Sequence changes in a nanobody modelled against a STAS/SEC14 domain-containing protein from Hymenobacter

The target was a STAS/SEC14 domain-containing protein from Hymenobacter, possibly one domain of a longer chain: MPTFRKLVDTPSLTVSYDGPNNWLYVEWKGEHDETSVFAGFELIVRCLQAWECKKILNDSSQVTSSWETAAQWLGHDFFKCIAQKGVRYVAWIYSPQWSDRHAIDASLQFVTNPIVIMFEELATAYAWLKQSQ

The binder was a nanobody of 121 residues, with this starting sequence: QVQLVESGGGLVQAGGSLRLSCAASGYTVSDYNHGWFRQAPGKEREGVAAMLADGITILYADSVKGRFTISRDKGKNTVYLQMDSLKPEDTATYYCAAKSPSYRSVNYPHWGQGTQVTVSS

Backbone model:
Amino acid sequence: MPTFRKLVDTPSLTVSYDGPNNWLYVEWKGEHDETSVFAGFELIVRCLQAWECKKILNDSSQVTSSWETAAQWLGHDFFKCIAQKGVRYVAWIYSPQWSDRHAIDASLQFVTNPIVIMFEELATAYAWLKQSQ
Amino acid sequence: QVQLVESGGGLVQAGGSLRLSCAASGYTVSDYNHGWFRQAPGKEREGVAAMLADGITILYADSVKGRFTISRDKGKNTVYLQMDSLKPEDTATYYCAAKSPSYRSVNYPHWGQGTQVTVSS
């Protein structure tokens, strides 16, 4: 049984299934705009259709652009969609390039499900997500 | 220690108005983010309005924009939802929620018990 399987592998986005933890690891890389973020969300949703996961490790630490233009969609559409697919916990790692996180925080005010915790480092996000039940 | 108590719900005819109040204790309302949420029977809880601690950043659901207004009164330590031009589809239990801006979770940890709003046609 593969312990780690890449489901999506593009220059801007990788999505991997972590077998032992039974979650998706999503890694965003480089510059993103509204279009590329929507495309990435569509790919993640496709992965959830094929792989039943209650947890996502969402890693933005390698993103080099702001996400202010996509932030509204995050709070209204993406999290609602993945919750409907059974996702219950998301650990989300900020990009160090996001010095002003106000727009992201504002866009997330209506999220009721899944549980989403923001982190600055992968190690702490991983540990929290592993303990989540 | 953080407590939220909603009031002001009731029965109102379509086109009418209500003002909901969320009395806060255990914290100062200007230090926290607040949201109003609602849940109709058989439906998922949904966000209606939110105001960040800065008092300037305000969000509304598309379904209530132009009809509902969130506000607060620091002297009374209370958050309000003014609901105008009410429609039968606004019928729901309305909840106030609060979160420190420094709280790591996106989700609100503090909730009131809710107040019923019923809009008759």

Both chains are numbered sequentially from their first residue. The structures and binding effects reported here were all computed, not measured, and experiments might show something different.

The modelled site on the target combined a helical stretch around His102 to Leu108, a loop from Gln109 to Pro114 and a strand from Ile115 to Met118. It offered greasy surface (Ala106, Phe110, Val116, Met118), polar groups (His102, Gln109) and exposed backbone. In the starting design, Leu52, Thr57 and Leu59 of the nanobody's CDR2 lay against the helix and Phe110. In CDR3, Arg104 and Val106 paired backbone to backbone with Met118 and Val116, Asn107 hydrogen-bonded to the target's backbone, and Tyr108 held Gln109. Each mutant below was built on the current lead, which at first was this starting design.

The first mutant carried K99R in CDR3, where Lys99 had only grazed the target's Gln109. What was modelled here appeared to leave binding to the target about unaffected, so the starting design remained the current lead. Arg99 formed a salt bridge with Asp105 but also sat near Arg101, and attraction to one may have been offset by repulsion from the other.

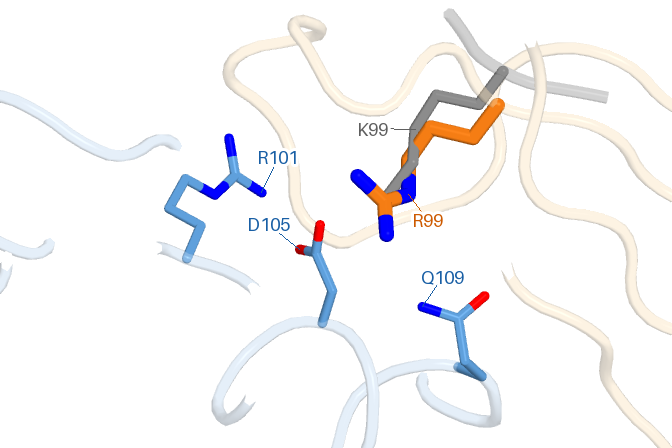
Close-up of K99R, with the old side chain in gray, the new one in orange and the target's Arg101, Asp105 and Gln109 in blue. Each close-up shows one of several predicted models, with close polar atoms joined by dashes; only those that persist from model to model count as bonds in the text.

The next change was L52I in CDR2. Leu52 had packed against His102, Ala106 and Gln109 of the target. L52I was predicted to make the binder looser than the current lead, and it was not adopted. The model gave no reliable placement for Ile52. The two side chains are equally greasy, so the difference in shape, with Ile branching nearer the backbone, may have mattered.

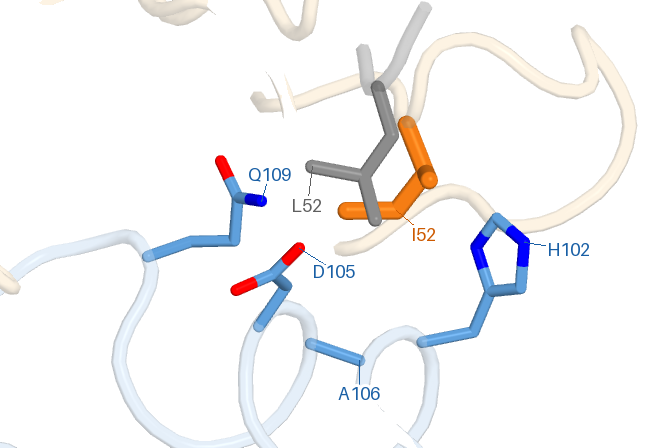
Close-up of L52I with the target's His102, Asp105, Ala106 and Gln109.

V106I altered the middle of CDR3, where Val106 had filled a greasy patch formed by Leu108, Val111, Val116 and Met118 and had paired with Val116 through its backbone. With V106I in place, the binder was expected to hold the target far more loosely, and the current lead was unchanged. No trustworthy pose came out for this mutant. The extra carbon of Ile may have been too much for a closely packed spot.

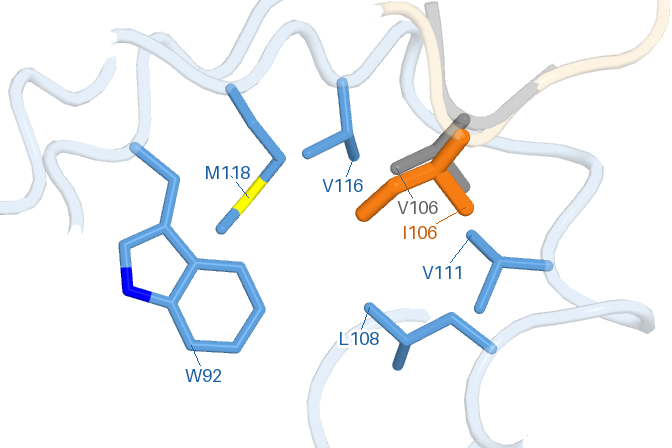
Close-up of V106I with the target's Trp92, Leu108, Val111, Val116 and Met118.

D54T/Y108L joined a CDR2 change to a CDR3 change. Asp54 had come only marginally near His102, while Tyr108 had both packed on and hydrogen-bonded to Gln109. The modelled pair appeared to impair binding severely, and it was dropped. Neither new side chain could be placed with confidence. Leu cannot make the hydrogen bond of Tyr108, but the pair did not show which change did the harm.

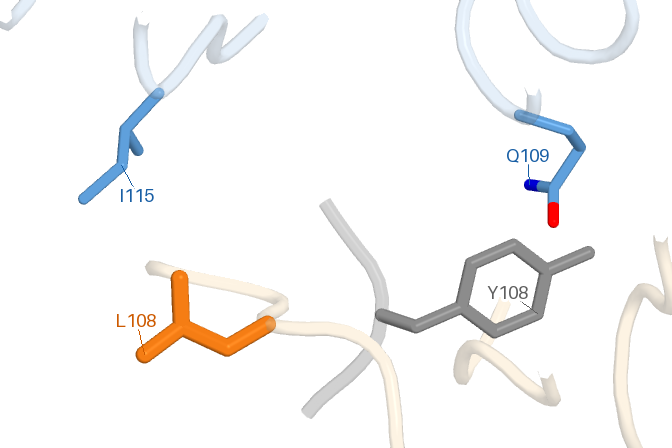
Close-up of Y108L with the target's Gln109 and Ile115.

K99W returned to the Lys99 position, still a light contact with Gln109 in the current lead. The change was predicted to make a far looser binder, and the current lead stayed as it was. The model did not settle on a pose. Trp is bulky and uncharged, so it could not have formed the salt bridge to Asp105 that Arg had made at this position.

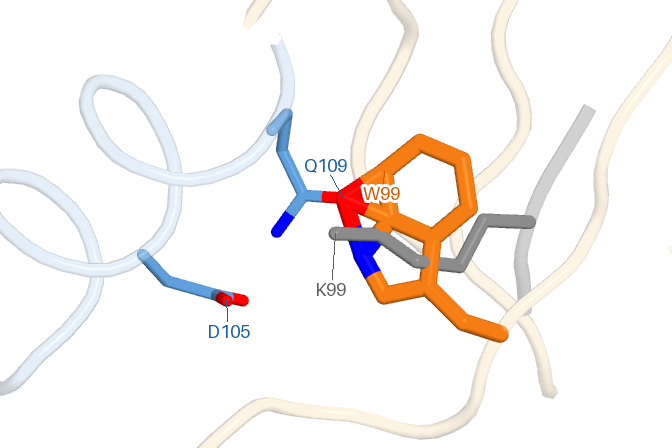
Close-up of K99W with the target's Asp105 and Gln109.

V29F lay in CDR1, where Val29 had made no lasting contact with the target. Once V29F was adopted, the binder was predicted to hold the target far more tightly, and this mutant became the current lead. Phe29 did not touch the target either. Elsewhere, Asn33 now hydrogen-bonded to Asp105, Lys99 formed a salt bridge with the same residue, and Tyr103 packed on Arg101. The larger aromatic ring may have acted indirectly, through the nanobody's own packing.

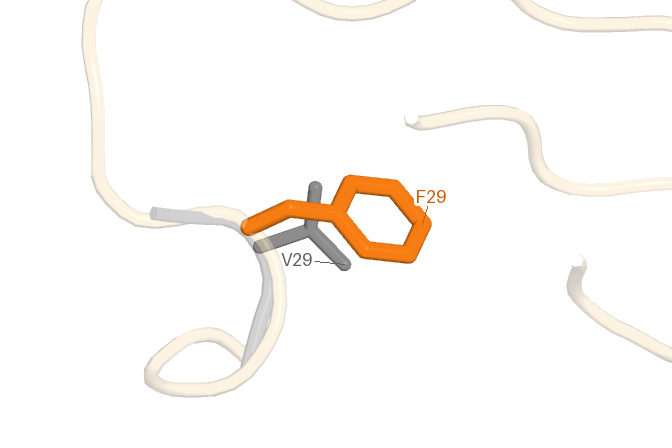
Close-up of V29F, where no target residue is close enough to be drawn.

L59R/S105N was built on that lead. Leu59 in CDR2 had packed on Phe110, and Ser105 in CDR3 had only skimmed Val116 and Ile117. Together the two changes appeared to enhance predicted binding plainly, and the double mutant became the current lead. Arg59 kept the packing on Phe110, Asn105 packed on Ile117, and Ala50 lost its contact with Phe110. Arg may have suited a site edge with both greasy and polar groups, but this mutant could not divide the credit.

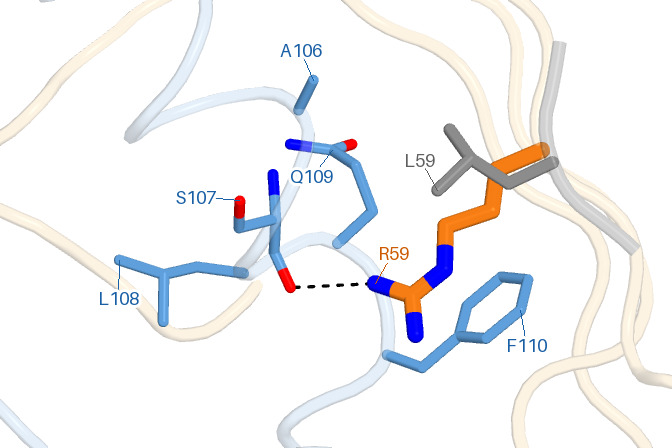
Close-up of L59R with the target's Ala106, Ser107, Leu108, Gln109 and Phe110.

S102D changed a CDR3 residue that had come just within reach of the target's Asp105. S102D was predicted to make the binder plainly tighter than the current lead, and it was carried forward. Asp102 made no steady contact with the target, and no other contact changed. The contacts therefore do not explain the gain.

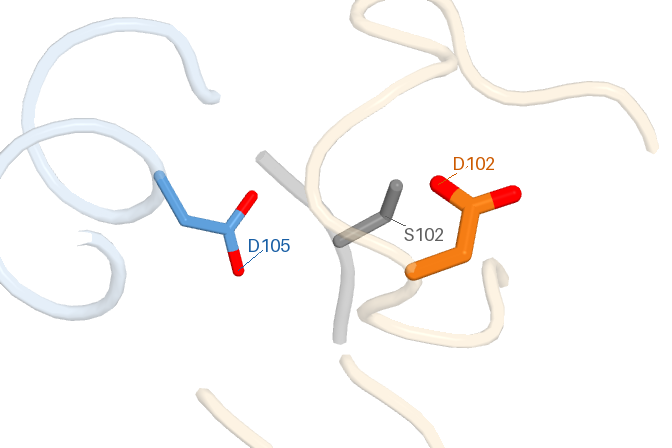
Close-up of S102D with the target's Asp105.

Y103D affected the neighboring residue. Tyr103 had packed on Arg101, His102 and Asp105, and its backbone had hydrogen-bonded to Tyr94. With Y103D, the binder was predicted to hold the target more loosely, and the change was not kept. Asp103 had no steady contact with the target, although Ala50 regained Phe110 and Arg104 packed on Met118. Losing the broad aromatic surface of Tyr probably outweighed those gains.

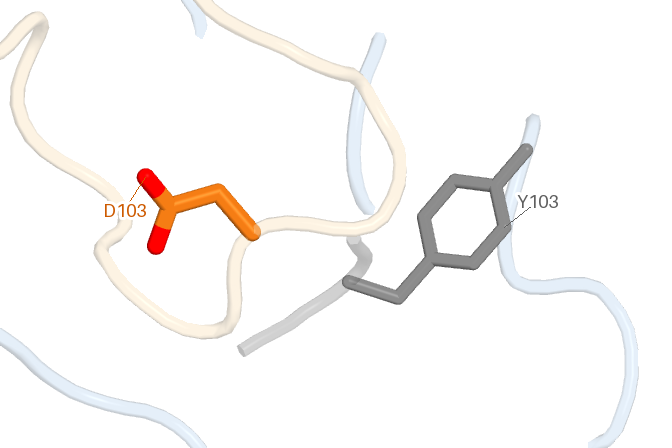
Close-up of Y103D, with the old binder laid onto the new pose and no target residue close enough to be drawn.

T57H placed a larger ring in CDR2, where Thr57 had packed on His102. The modelled change appeared to impair binding severely, and the current lead stood. His57 still packed on His102, while Leu52 reached Asp105 and Arg59 reached Ser107. However, Asp54 lost its hydrogen bond to His102, and Tyr103 lost both its packing on His102 and its backbone bond to Tyr94. The bulk of His may have disturbed these neighbors.

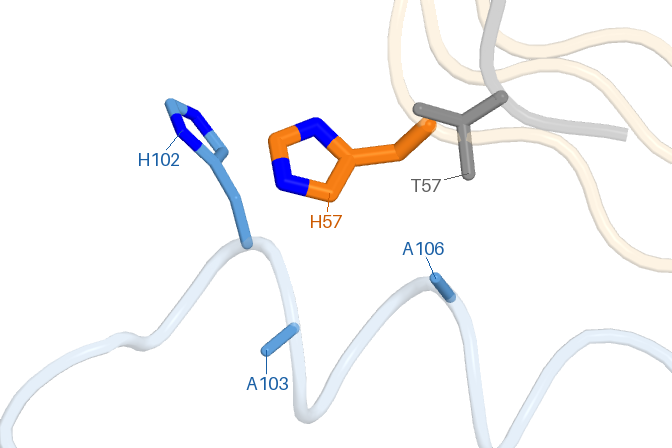
Close-up of T57H with the target's His102, Ala103 and Ala106.

R104Y/Y108E changed two CDR3 residues. Arg104 had paired with Met118 backbone to backbone, and Tyr108 had packed on and hydrogen-bonded to Gln109. The pair was predicted to make a far looser binder, and it was set aside. The model found no dependable pose. Glu lacks the aromatic ring of Tyr108, but the two effects could not be separated.

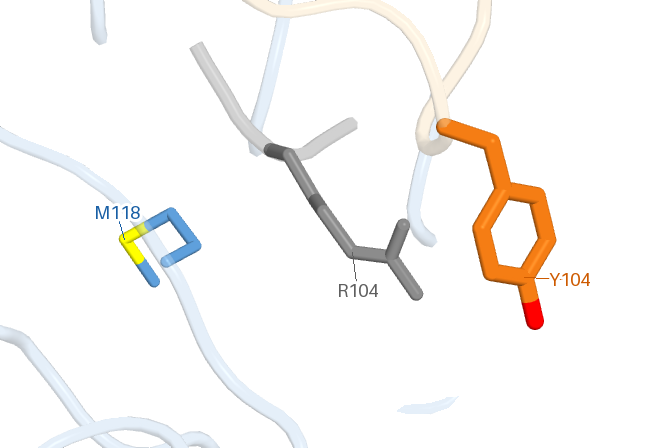
Close-up of R104Y, with the variant laid onto the earlier design's pose and the target's Met118 shown.

N33D tested CDR1, where Asn33 had hydrogen-bonded to the target's Asp105. With N33D, the binder was predicted to hold the target far more loosely, and the change was rejected. Asp33 hydrogen-bonded to Gln109 but sat close to Asp105, and Asn107 lost its bond to the backbone of Thr112. Repulsion between the two acids is the likely reason.

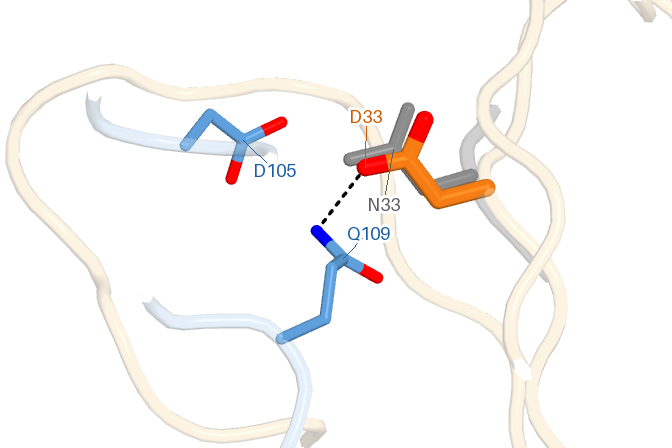
Close-up of N33D with the target's Asp105 and Gln109.

N33Q kept the amide at that position but lengthened the side chain. What was modelled appeared to impair binding severely, and the current lead was retained. Gln33 only grazed Asp105 and Gln109. Ala50 packed on Phe110, the backbone of Met51 bonded to Gln109, and Thr57 bonded to His102, but Lys99 lost its salt bridge and Tyr103 lost its contacts with Tyr94 and His102. The longer side chain seemingly did not fit the place Asn had filled.

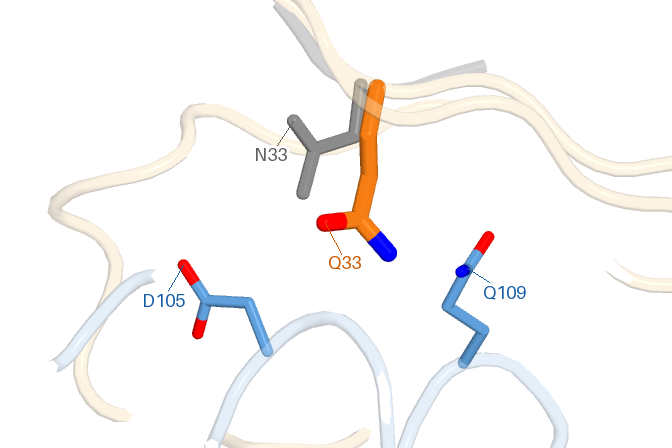
Close-up of N33Q with the target's Asp105 and Gln109.

Y108L was then tried alone, against the same Tyr108 contacts with Gln109. It was predicted to make the binder far looser than the current lead, and it was discarded. The whole pose shifted. Leu108 packed on Ile115, Asn33 moved from Asp105 to Gln109, and Glu44 formed a salt bridge with Lys80, while Asp54 lost His102 and Lys99 lost Asp105. Leu has neither the ring nor the hydroxyl of Tyr, which may be why the original placement was lost.

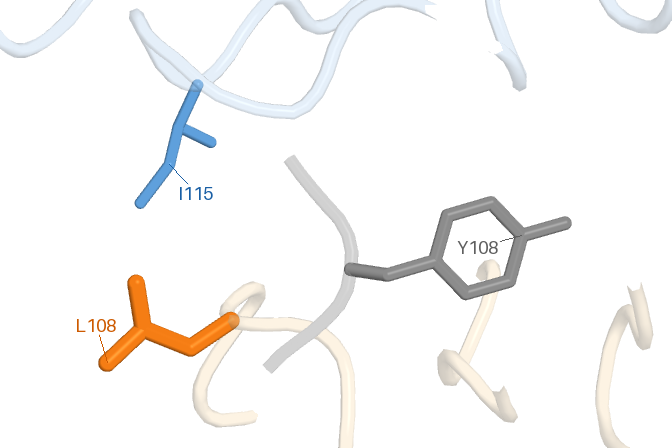
Close-up of Y108L, with the old binder laid onto the new pose and the target's Ile115 shown.

N105S restored the starting residue at a position where Asn105 had packed on Ile117. With N105S, the binder was predicted to hold the target about as before, and the current lead kept Asn105. Ser105 merely skimmed Val116 and Ile117. This contact seems to count for little, which suggests that L59R supplied most of the gain seen when the two changes arrived together.

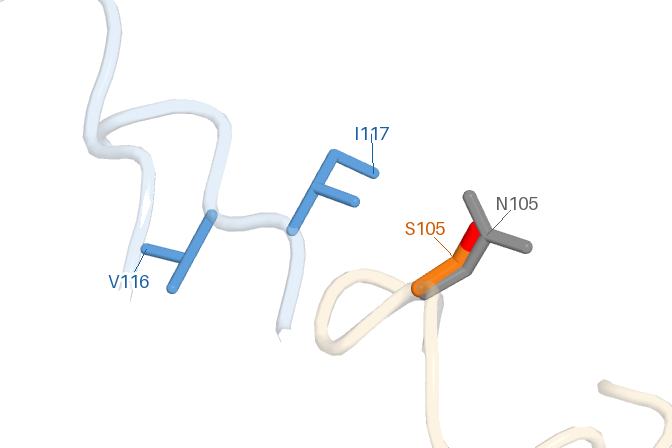
Close-up of N105S with the target's Val116 and Ile117.

R104W tested position 104 by itself, where Arg104 had paired with Met118 through its backbone. The modelled change appeared to impair binding severely, and it was not adopted. Trp104 kept that pairing and also packed on Met118, Thr57 bonded to His102, and Tyr103 packed on Tyr94. The one listed loss was the bond from Asn107 to the backbone of Thr112, which hardly accounts for so large a drop.

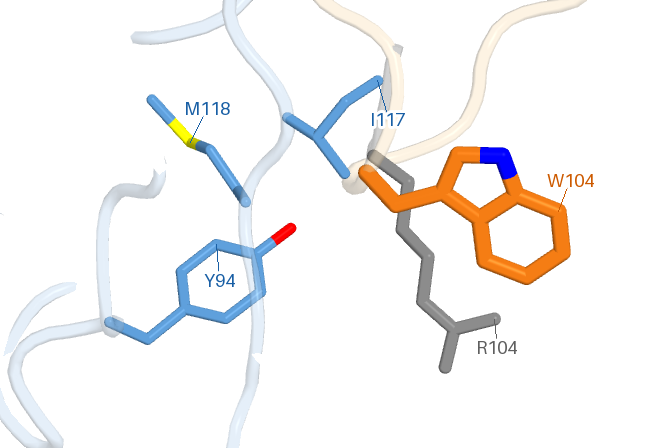
Close-up of R104W with the target's Tyr94, Ile117 and Met118.

N107T changed a CDR3 residue whose side chain had hydrogen-bonded to the backbone of Thr112, Pro114 and Val116 while packing on Ile115. N107T was predicted to make a far looser binder, so the current lead stayed in place. Thr107 kept the bonds to Pro114 and Val116 and packed on Thr112 and Ile115, but the bond to the backbone of Thr112 was gone. Thr lacks the amide of Asn, which may explain that loss.

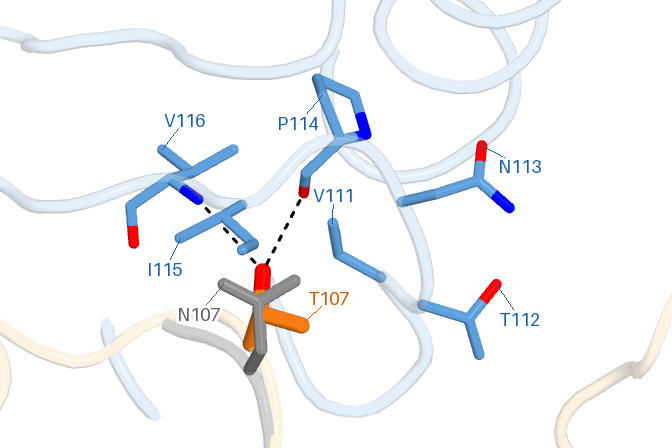
Close-up of N107T with the target's Val111, Thr112, Asn113, Pro114, Ile115 and Val116.

The best design overall was the lead carrying V29F/L59R/S102D/S105N, predicted to bind far more tightly than the starting design: QVQLVESGGGLVQAGGSLRLSCAASGYTFSDYNHGWFRQAPGKEREGVAAMLADGITIRYADSVKGRFTISRDKGKNTVYLQMDSLKPEDTATYYCAAKSPDYRNVNYPHWGQGTQVTVSS

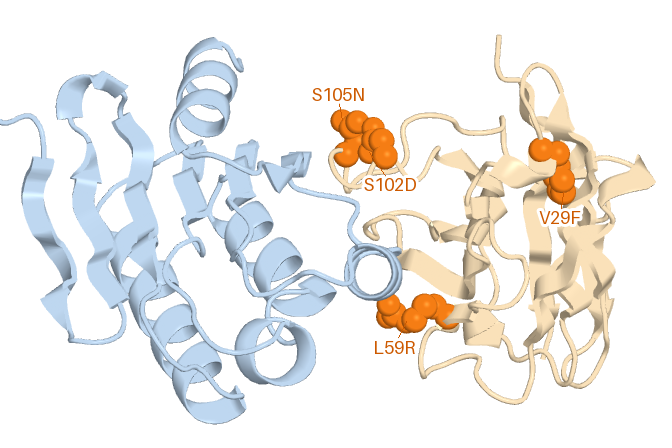
The whole final complex, with the target in pale blue, the binder in pale orange and the side chains that differ from the start as orange spheres.

For this target, the predictions favored a binder that keeps a closely fitted CDR3. Val106 suited the greasy patch around Val116 and Met118, where even Ile was too much. Asn107 suited the exposed backbone from Thr112 to Val116, and Tyr108 suited Gln109, where Leu failed on its own. Arg104 was also best kept, though its contacts do not show why. Tyr103 called for an aromatic surface against Arg101 and His102 rather than an acid.

Near Asp105, the predictions favored a short, uncharged amide at position 33, where both an acid and a longer amide fared badly, and a positive charge at position 99, where Arg did about as well as Lys but Trp did not. In CDR2, Leu52 and the small Thr57 were preferred over Ile and His beside His102. Arg59 probably helped near Phe110 and Ala106, whereas Asn105 was about interchangeable with Ser. Phe29 and Asp102 improved the predictions without touching the target steadily, so positions outside the contact surface also deserve testing. The changes to avoid were added bulk at positions 57, 104 and 106, acids at 33 and 103, and loss of the Tyr at 108. Position 54 remained unresolved, because it was changed only alongside Y108L.